# Reshaping a nanobody against a DUF1273 family protein

The starting design is a 121-residue nanobody that sits across a helical patch and a neighboring strand of its target, a DUF1273 family protein from Eubacteriales.

Target: MQTKTCCVTGHRNISDQQLPLVKQQLQEAVQQAIADGYTRFLSGFANGADLIFAAVVADAKAQNPELLLEAAIPYEGRLNSKHADFYPLLQTCDSVYVACEQYVSSCFMKRNRYMVEASQRIIAVYDGRKSGGTFHTIRYAHKLEREIQFIRI

Starting nanobody: EVQLVESGGGLVQAGGSLRLSCAASGFTSSIRITDWYRQAPGKQRVVVASISTADTTWYSNSVKGRFTISRDNAKNTVYLQMNSLKPEDTAVYYCAALAVIPSGPELIKYWGQGTQVTVSS

Computed backbone of the complex, before any changes:
Amino acid sequence: MQTKTCCVTGHRNISDQQLPLVKQQLQEAVQQAIADGYTRFLSGFANGADLIFAAVVADAKAQNPELLLEAAIPYEGRLNSKHADFYPLLQTCDSVYVACEQYVSSCFMKRNRYMVEASQRIIAVYDGRKSGGTFHTIRYAHKLEREIQFIRI
Amino acid sequence: EVQLVESGGGLVQAGGSLRLSCAASGFTSSIRITDWYRQAPGKQRVVVASISTADTTWYSNSVKGRFTISRDNAKNTVYLQMNSLKPEDTAVYYCAALAVIPSGPELIKYWGQGTQVTVSS
């Protein structure tokens, strides 16, 4: 049996005005995924939606020790993050995937495809734009017939 | 074969200083992040400092300004300089390394054995 795996995709910039709603809806989505039997959660560890999702899962792990959090990093240089939450959240991960040793333009796509391919459910924090990494990840998830749950912003 | 060995722990009076060392052996330059964790009696293990291969550092709020993490590539050693120690800093301190495995793009965490730091009032 394959571990039921849920990942997040979403925008890096979330306004201070939207932040409480996005946090609340990600909390609800993760709780629903847990209730639906999901135990493995993947985050790209980018600023914005990815780190909020990682924080929500990390909190849930304290009460649900069977949960697994995995970081999916596009290239090694991203491990040099200065974001205040990056390292404490990374330490809660059970594994870390790194798509590329060095930056090339395709590293983000490679990371995003890994996450979608590994997952049965995608939570998308999305404003409806038809460009950028979140849009292309959503399209790939549709192509692979994955379940997508939207958090509209 | 792959080992992290901590040293430098001990008993120190409040306000004092200690320098912990974490020597890495058996690695083929695969370490990407080195962390210091601590575990106080009856509490969960928590990260207090991290350093990357680009010397990007991070500190928890409880130690920021008092602890300094640094590394020496030539010796494959990471240090934690602990100043202005408080009784609350009493814990077992663990070194951990996030390193690339040979078989793939994944990184896994390796742990040291831990070293006791006791800060008396």

Numbering is sequential along each chain, with no antibody scheme. In CDR3, P105 and L107 form backbone hydrogen bonds with target V98 and V96. In CDR1, R32 makes a salt bridge with target E76. CDR2 gathers around target N80 and Y87, while framework residues Y37 and V47 rest against target Q91.

All structures and binding outcomes here are computed predictions, not measurements. Each round modifies the best design so far, called the template, and is compared with it.

## Round 1: S50F

What's the effect of S50F on binding?

Prediction: Strongly negative.

S50 lies against target Y87. With phenylalanine there, the nanobody has no reliable modelled placement, suggesting too little room for a ring.

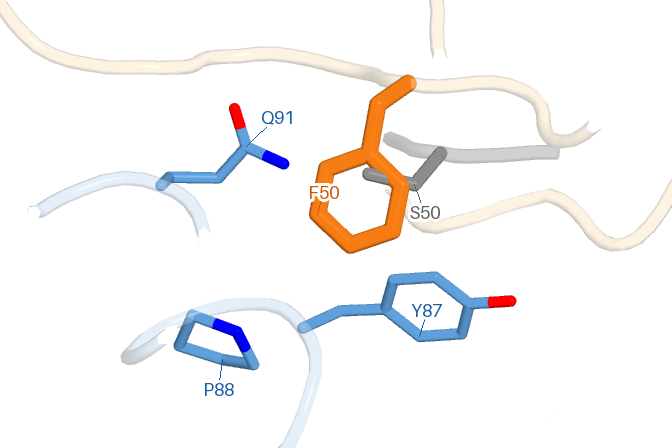
S50F near target Y87, P88 and Q91, with the old side chain gray, the new one orange and target residues blue. The close-ups each come from a single predicted structure, whose polar contacts are dashed; only those that persist from model to model count as bonds in the text.

## Round 2: T56S

Should we expect T56S to boost binding?

Prediction: No, expect essentially no change.

Both side chains touch target N80, so threonine's extra methyl group seems dispensable. The template keeps T56.

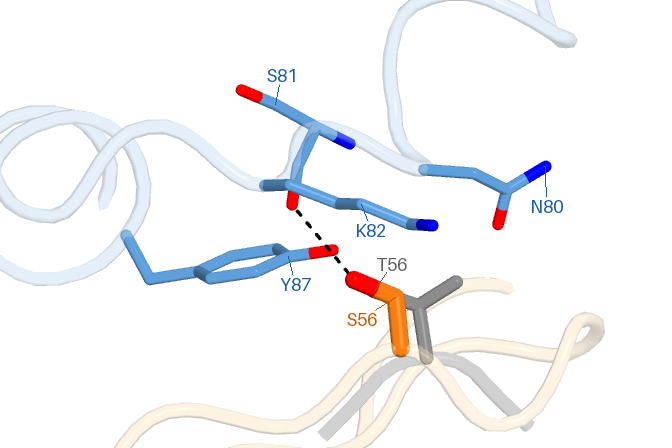
T56S beside target N80, S81, K82 and Y87.

## Round 3: S52W

Would the S52W variant bind more weakly or more strongly than the template?

Prediction: Much more weakly, most likely.

S52 hydrogen-bonds to target N80, whereas the variant yields no trustworthy complex. Tryptophan is probably too bulky for this polar spot.

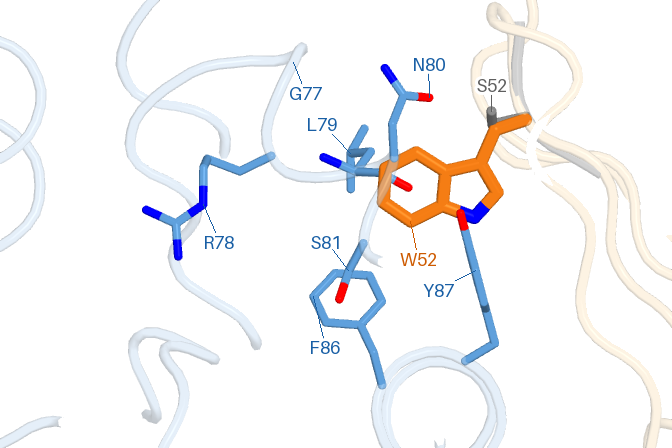
S52W overlaid on the template's pose, near target residues including L79, N80 and Y87.

## Round 4: K109G

Does the K109G variant bind less or more avidly than the template?

Prediction: Far less avidly.

K109 only grazes target Q91, yet the glycine variant cannot be placed with confidence. That contact doesn't explain the drop, though glycine's flexibility might unsettle CDR3.

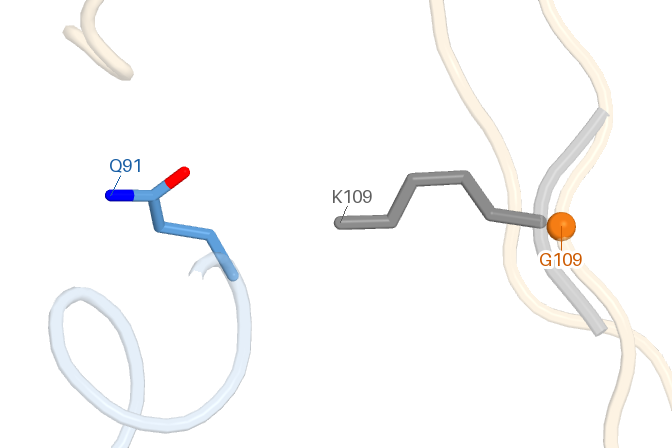
K109G overlaid on the template's pose, beside target Q91.

## Round 5: S50L

How does S50L affect binding?

Prediction: Negatively.

Serine's contact with target Y87 again gives way to an uncertain pose. Leucine costs less than phenylalanine, but both results suggest a space suited to something small.

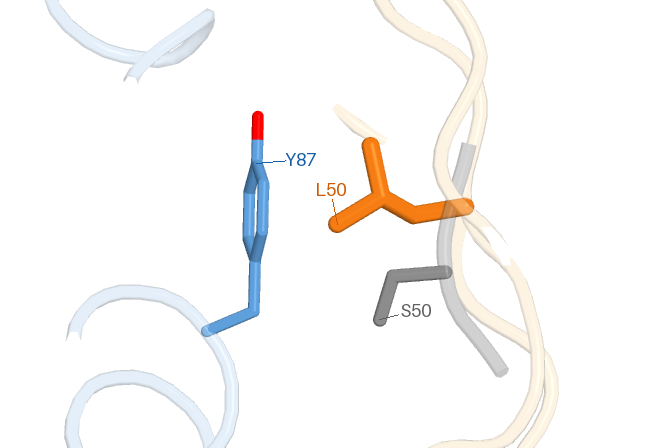
S50L next to target Y87.

## Round 6: L98W

Is L98W likely to boost binding?

Prediction: Yes, a large boost is likely.

Leucine packs against target V96 alone. Tryptophan keeps that contact and reaches target L90, C93 and S95, its broad ring apparently covering surface that leucine leaves open. L98W enters the template.

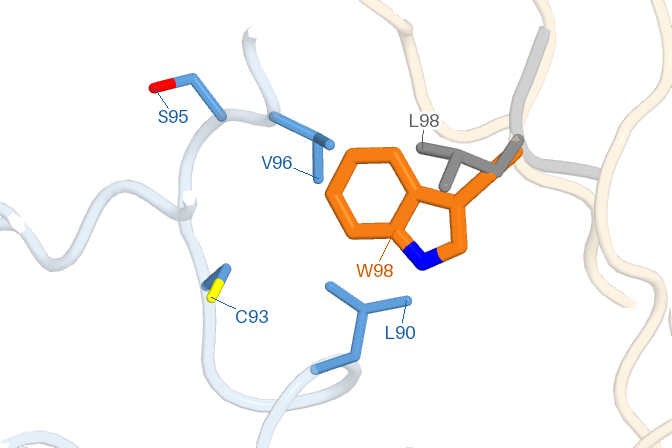
L98W among target L90, C93, S95 and V96.

## Round 7: E106H

Would E106H make binding weaker or stronger?

Prediction: Stronger, most likely.

Glutamate hardly reaches target V96. Histidine settles against target V96, Y97 and Y114 and hydrogen-bonds to that last tyrosine. A polar ring plausibly suits these aromatic neighbors better than a carboxylate does. E106H is carried forward.

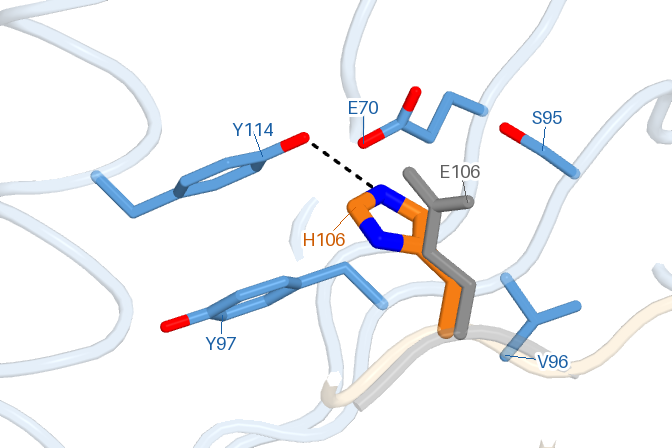
E106H with target E70, S95, V96, Y97 and Y114.

## Round 8: V100Y

Does V100Y make the nanobody bind less or more avidly?

Prediction: More avidly.

Valine just brushes target E76. The longer tyrosine hydrogen-bonds to it and packs against both it and target V98. Other gains may contribute: nanobody D35 and Y37 now hydrogen-bond to target Q91, and W98 reaches target D94. V100Y joins the template.

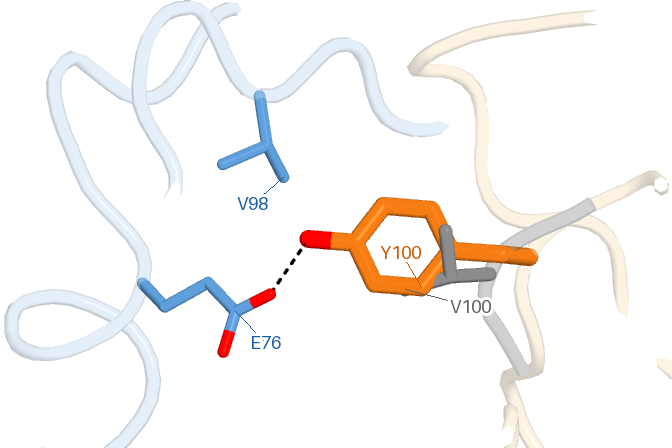
V100Y beside target E76 and V98.

## Round 9: A54E

What's the effect of A54E on binding?

Prediction: Neutral.

Alanine already touches target N80, and glutamate adds a hydrogen bond to it. The cost of drawing a charge out of water may cancel that gain. A54 stays.

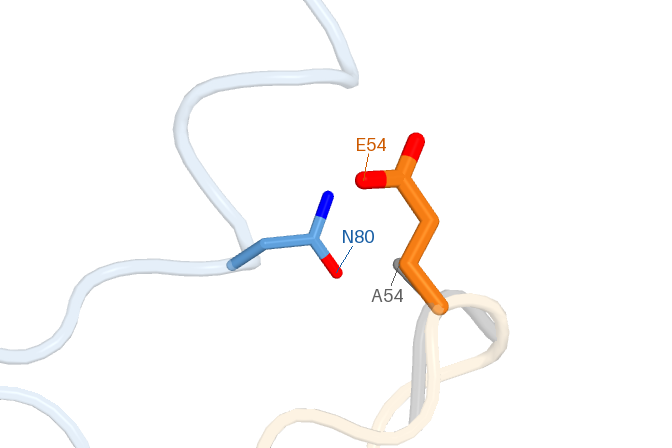
A54E next to target N80.

## Round 10: S52D

Should we expect a binding boost from S52D?

Prediction: No, expect a steep decline.

Aspartate loses serine's hydrogen bond to target N80 and scarcely meets that residue. Nanobody R32 also stops packing against target E76 and L79, and I33 leaves target Y87. A charge here seems to disturb the surrounding patch.

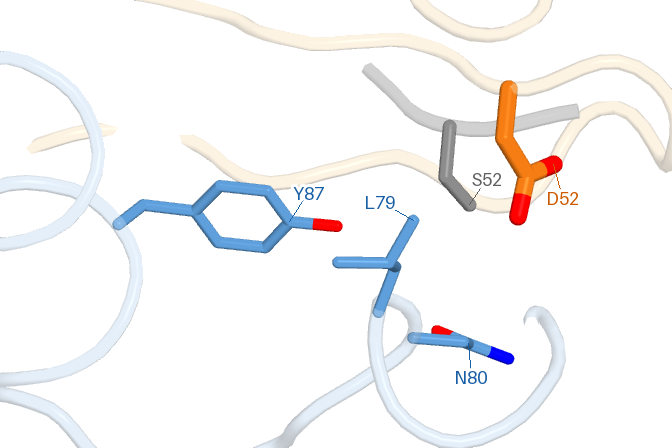
S52D near target L79, N80 and Y87.

## Round 11: I33L

Would binding be weaker or stronger with I33L?

Prediction: Probably neither; roughly equal.

Isoleucine contacts target L79 and Y87, while leucine keeps only the latter. Nanobody R32 also loses target L79, and D35 and Y37 lose their hydrogen bonds to target Q91. These losses don't explain the level result. The template retains I33.

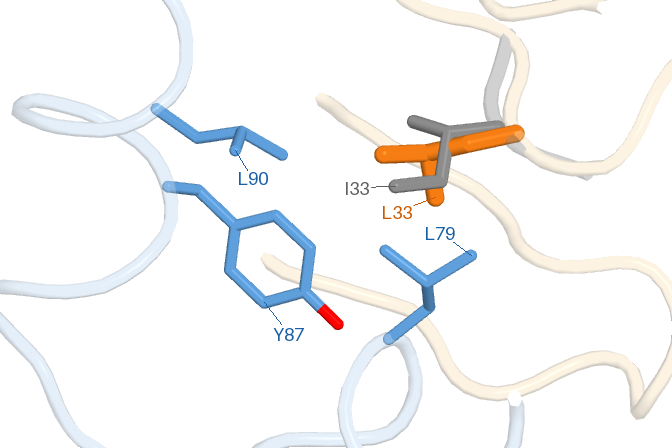
I33L with target L79, Y87 and L90.

## Round 12: Y100H

Will the Y100H variant bind less or more avidly than the template?

Prediction: Less avidly.

Like tyrosine, histidine hydrogen-bonds to target E76 and packs against it and target V98. The contacts leave the decline unexplained, although the larger ring may fit better. Y100 stays.

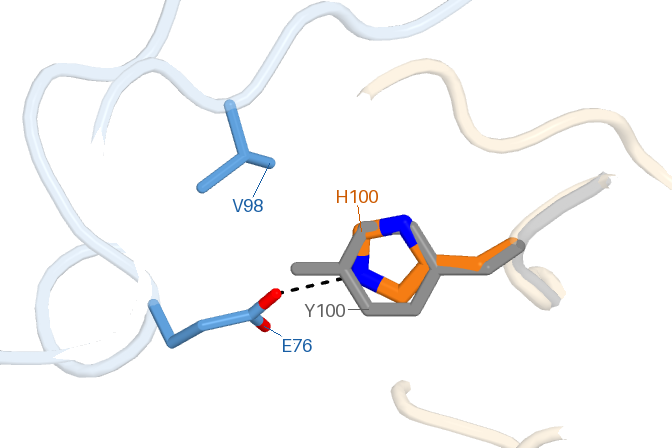
Y100H beside target E76 and V98.

## Round 13: R32Y/A54S

What's the combined effect of R32Y/A54S on binding?

Prediction: Negative.

Y32 preserves arginine's packing against target E76 and L79, but the salt bridge becomes a hydrogen bond. S54 trades alanine's packing against target N80 for hydrogen bonding. Meanwhile, nanobody W98 loses target D94, and K109 loses a hydrogen bond to target Q91. The missing salt bridge is a plausible cause, but neither substitution is tested alone. Neither is kept.

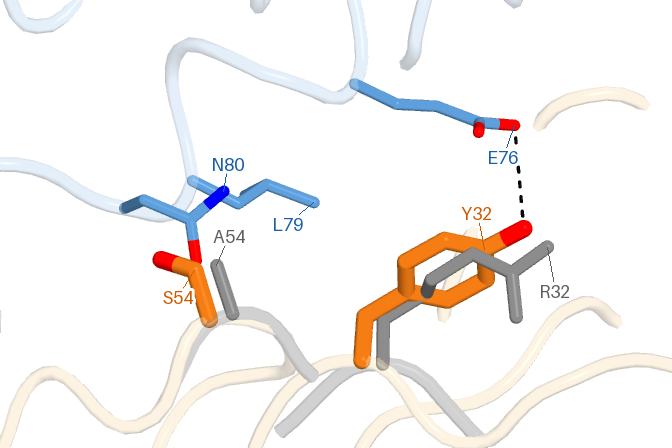
R32Y/A54S near target E76, L79 and N80.

## Round 14: D35Q/S52T

Should we expect D35Q/S52T to improve binding?

Prediction: Yes, an improvement is likely.

T52 keeps serine's hydrogen bond to target N80 and adds packing against it and target Y87. Q35 gives up aspartate's hydrogen bond to target Q91 and only skims target Y87 and L90.

Target Q91 also loses its hydrogen bond with nanobody Y37 but gains one with the backbone of V47. Nanobody I33 and A54 ease away from target Y87 and N80, respectively. Threonine's methyl group may help, but the credit belongs to the pair, and both enter the template.

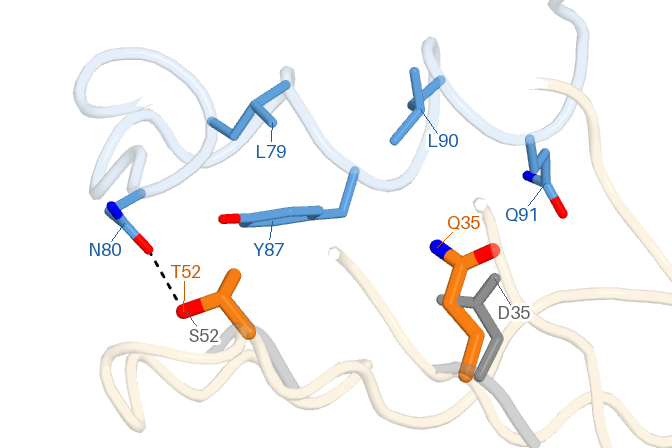
D35Q/S52T among target L79, N80, Y87, L90 and Q91.

## Round 15: A54L

Would A54L weaken or strengthen binding?

Prediction: Probably neither.

Alanine now sits at the fringe of target N80, and leucine restores the packing. As with glutamate, extra contact here appears to count for little. A54 remains.

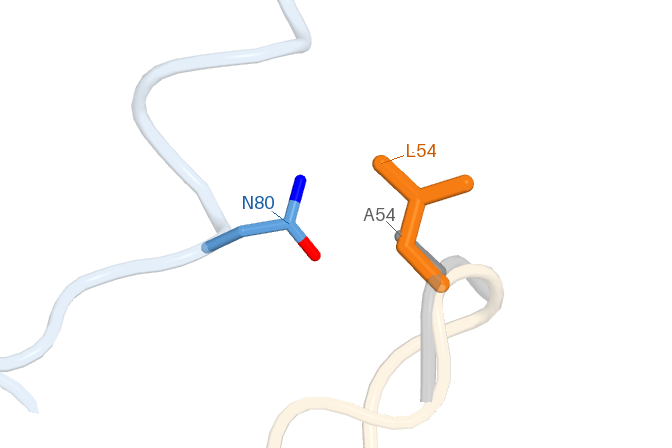
A54L next to target N80.

## Round 16: L107Y

Does the L107Y variant bind less or more avidly?

Prediction: Less avidly.

Tyrosine keeps the backbone hydrogen bond to target V96 but swaps leucine's packing there for target E76, L79 and V98, also hydrogen-bonding to the glutamate. Nanobody Y100 loses its own contacts with target E76 and V98, suggesting that the two tyrosines compete for one site. L107 stays.

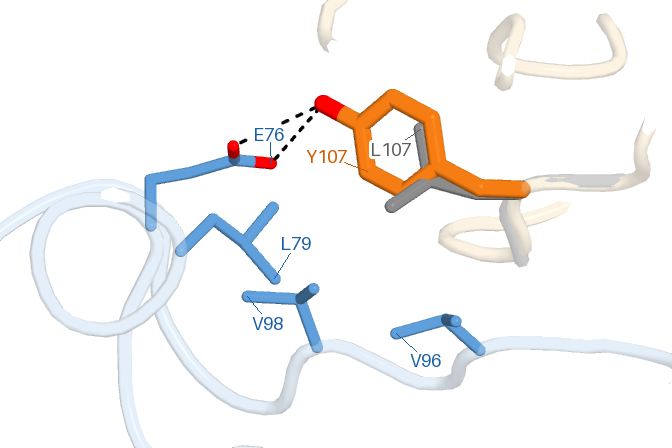
L107Y with target E76, L79, V96 and V98.

## Round 17: T52N/H106F

What's the effect of T52N/H106F on binding?

Prediction: Negative.

N52 still hydrogen-bonds to target N80 but lacks threonine's packing against it and target Y87. F106 still packs against target Y97 and Y114 but cannot make histidine's hydrogen bond. Nanobody R32 and T56 also lose packing against target L79 and N80, respectively. Either substitution could be responsible, and neither is adopted.

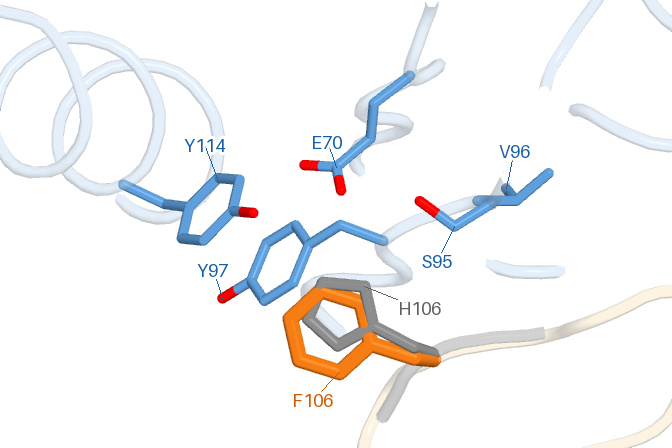
H106F with target E70, S95, V96, Y97 and Y114.

## Round 18: W98M

Can we expect W98M to boost binding?

Prediction: No, expect a sharp decline.

Tryptophan spans target L90 and C93 through V96, while methionine reaches only target L90. Since leucine also fares far worse, ring breadth seems to matter beyond simple hydrophobicity. W98 stays.

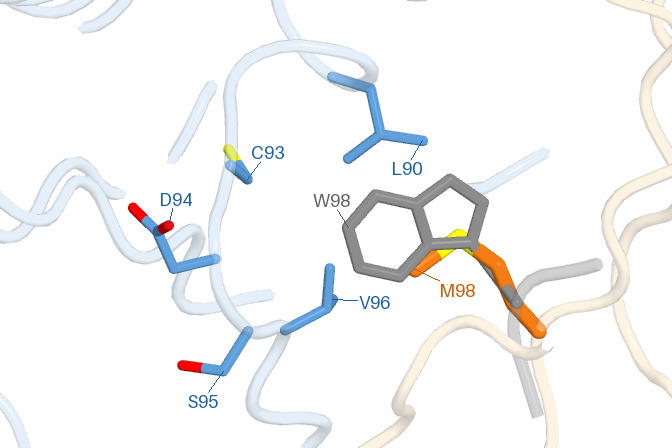
W98M among target L90, C93, D94, S95 and V96.

## The resulting design: D35Q/S52T/L98W/V100Y/E106H

The best design is the template from round 14. It has a confidently modelled interface and is predicted to bind far better than the start.

Final nanobody: EVQLVESGGGLVQAGGSLRLSCAASGFTSSIRITQWYRQAPGKQRVVVASITTADTTWYSNSVKGRFTISRDNAKNTVYLQMNSLKPEDTAVYYCAAWAYIPSGPHLIKYWGQGTQVTVSS

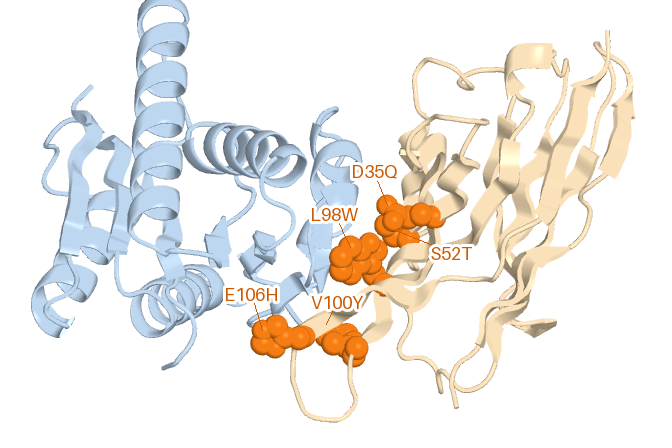
The whole final complex, with the target pale blue, the nanobody pale orange and side chains that differ from the start as orange spheres.

## What this target wants from a binder

Along the target's strand, the predictions favor a CDR3 that pairs through the backbone at P105 and L107 and presents well-placed rings. Tryptophan at 98 gives the largest gain, covering target L90 and C93 through V96. Tyrosine at 100 and histidine at 106 combine packing with hydrogen bonds to target E76 and Y114, respectively.

On the helical side, they favor compact polar residues: serine at 50 against target Y87, and threonine at 52 against target N80, tested only alongside glutamine at 35. Nanobody R32, with its salt bridge, and K109 both look worth keeping. Its Y37, V47 and W58 also carry contacts but are never varied, while positions 33, 54 and 56 tolerate the single substitutions tried.

The predictions argue against bulk at nanobody position 50, a large ring or negative charge at 52, a slimmer side chain at 98, histidine at 100, a competing tyrosine at 107 and glycine at 109.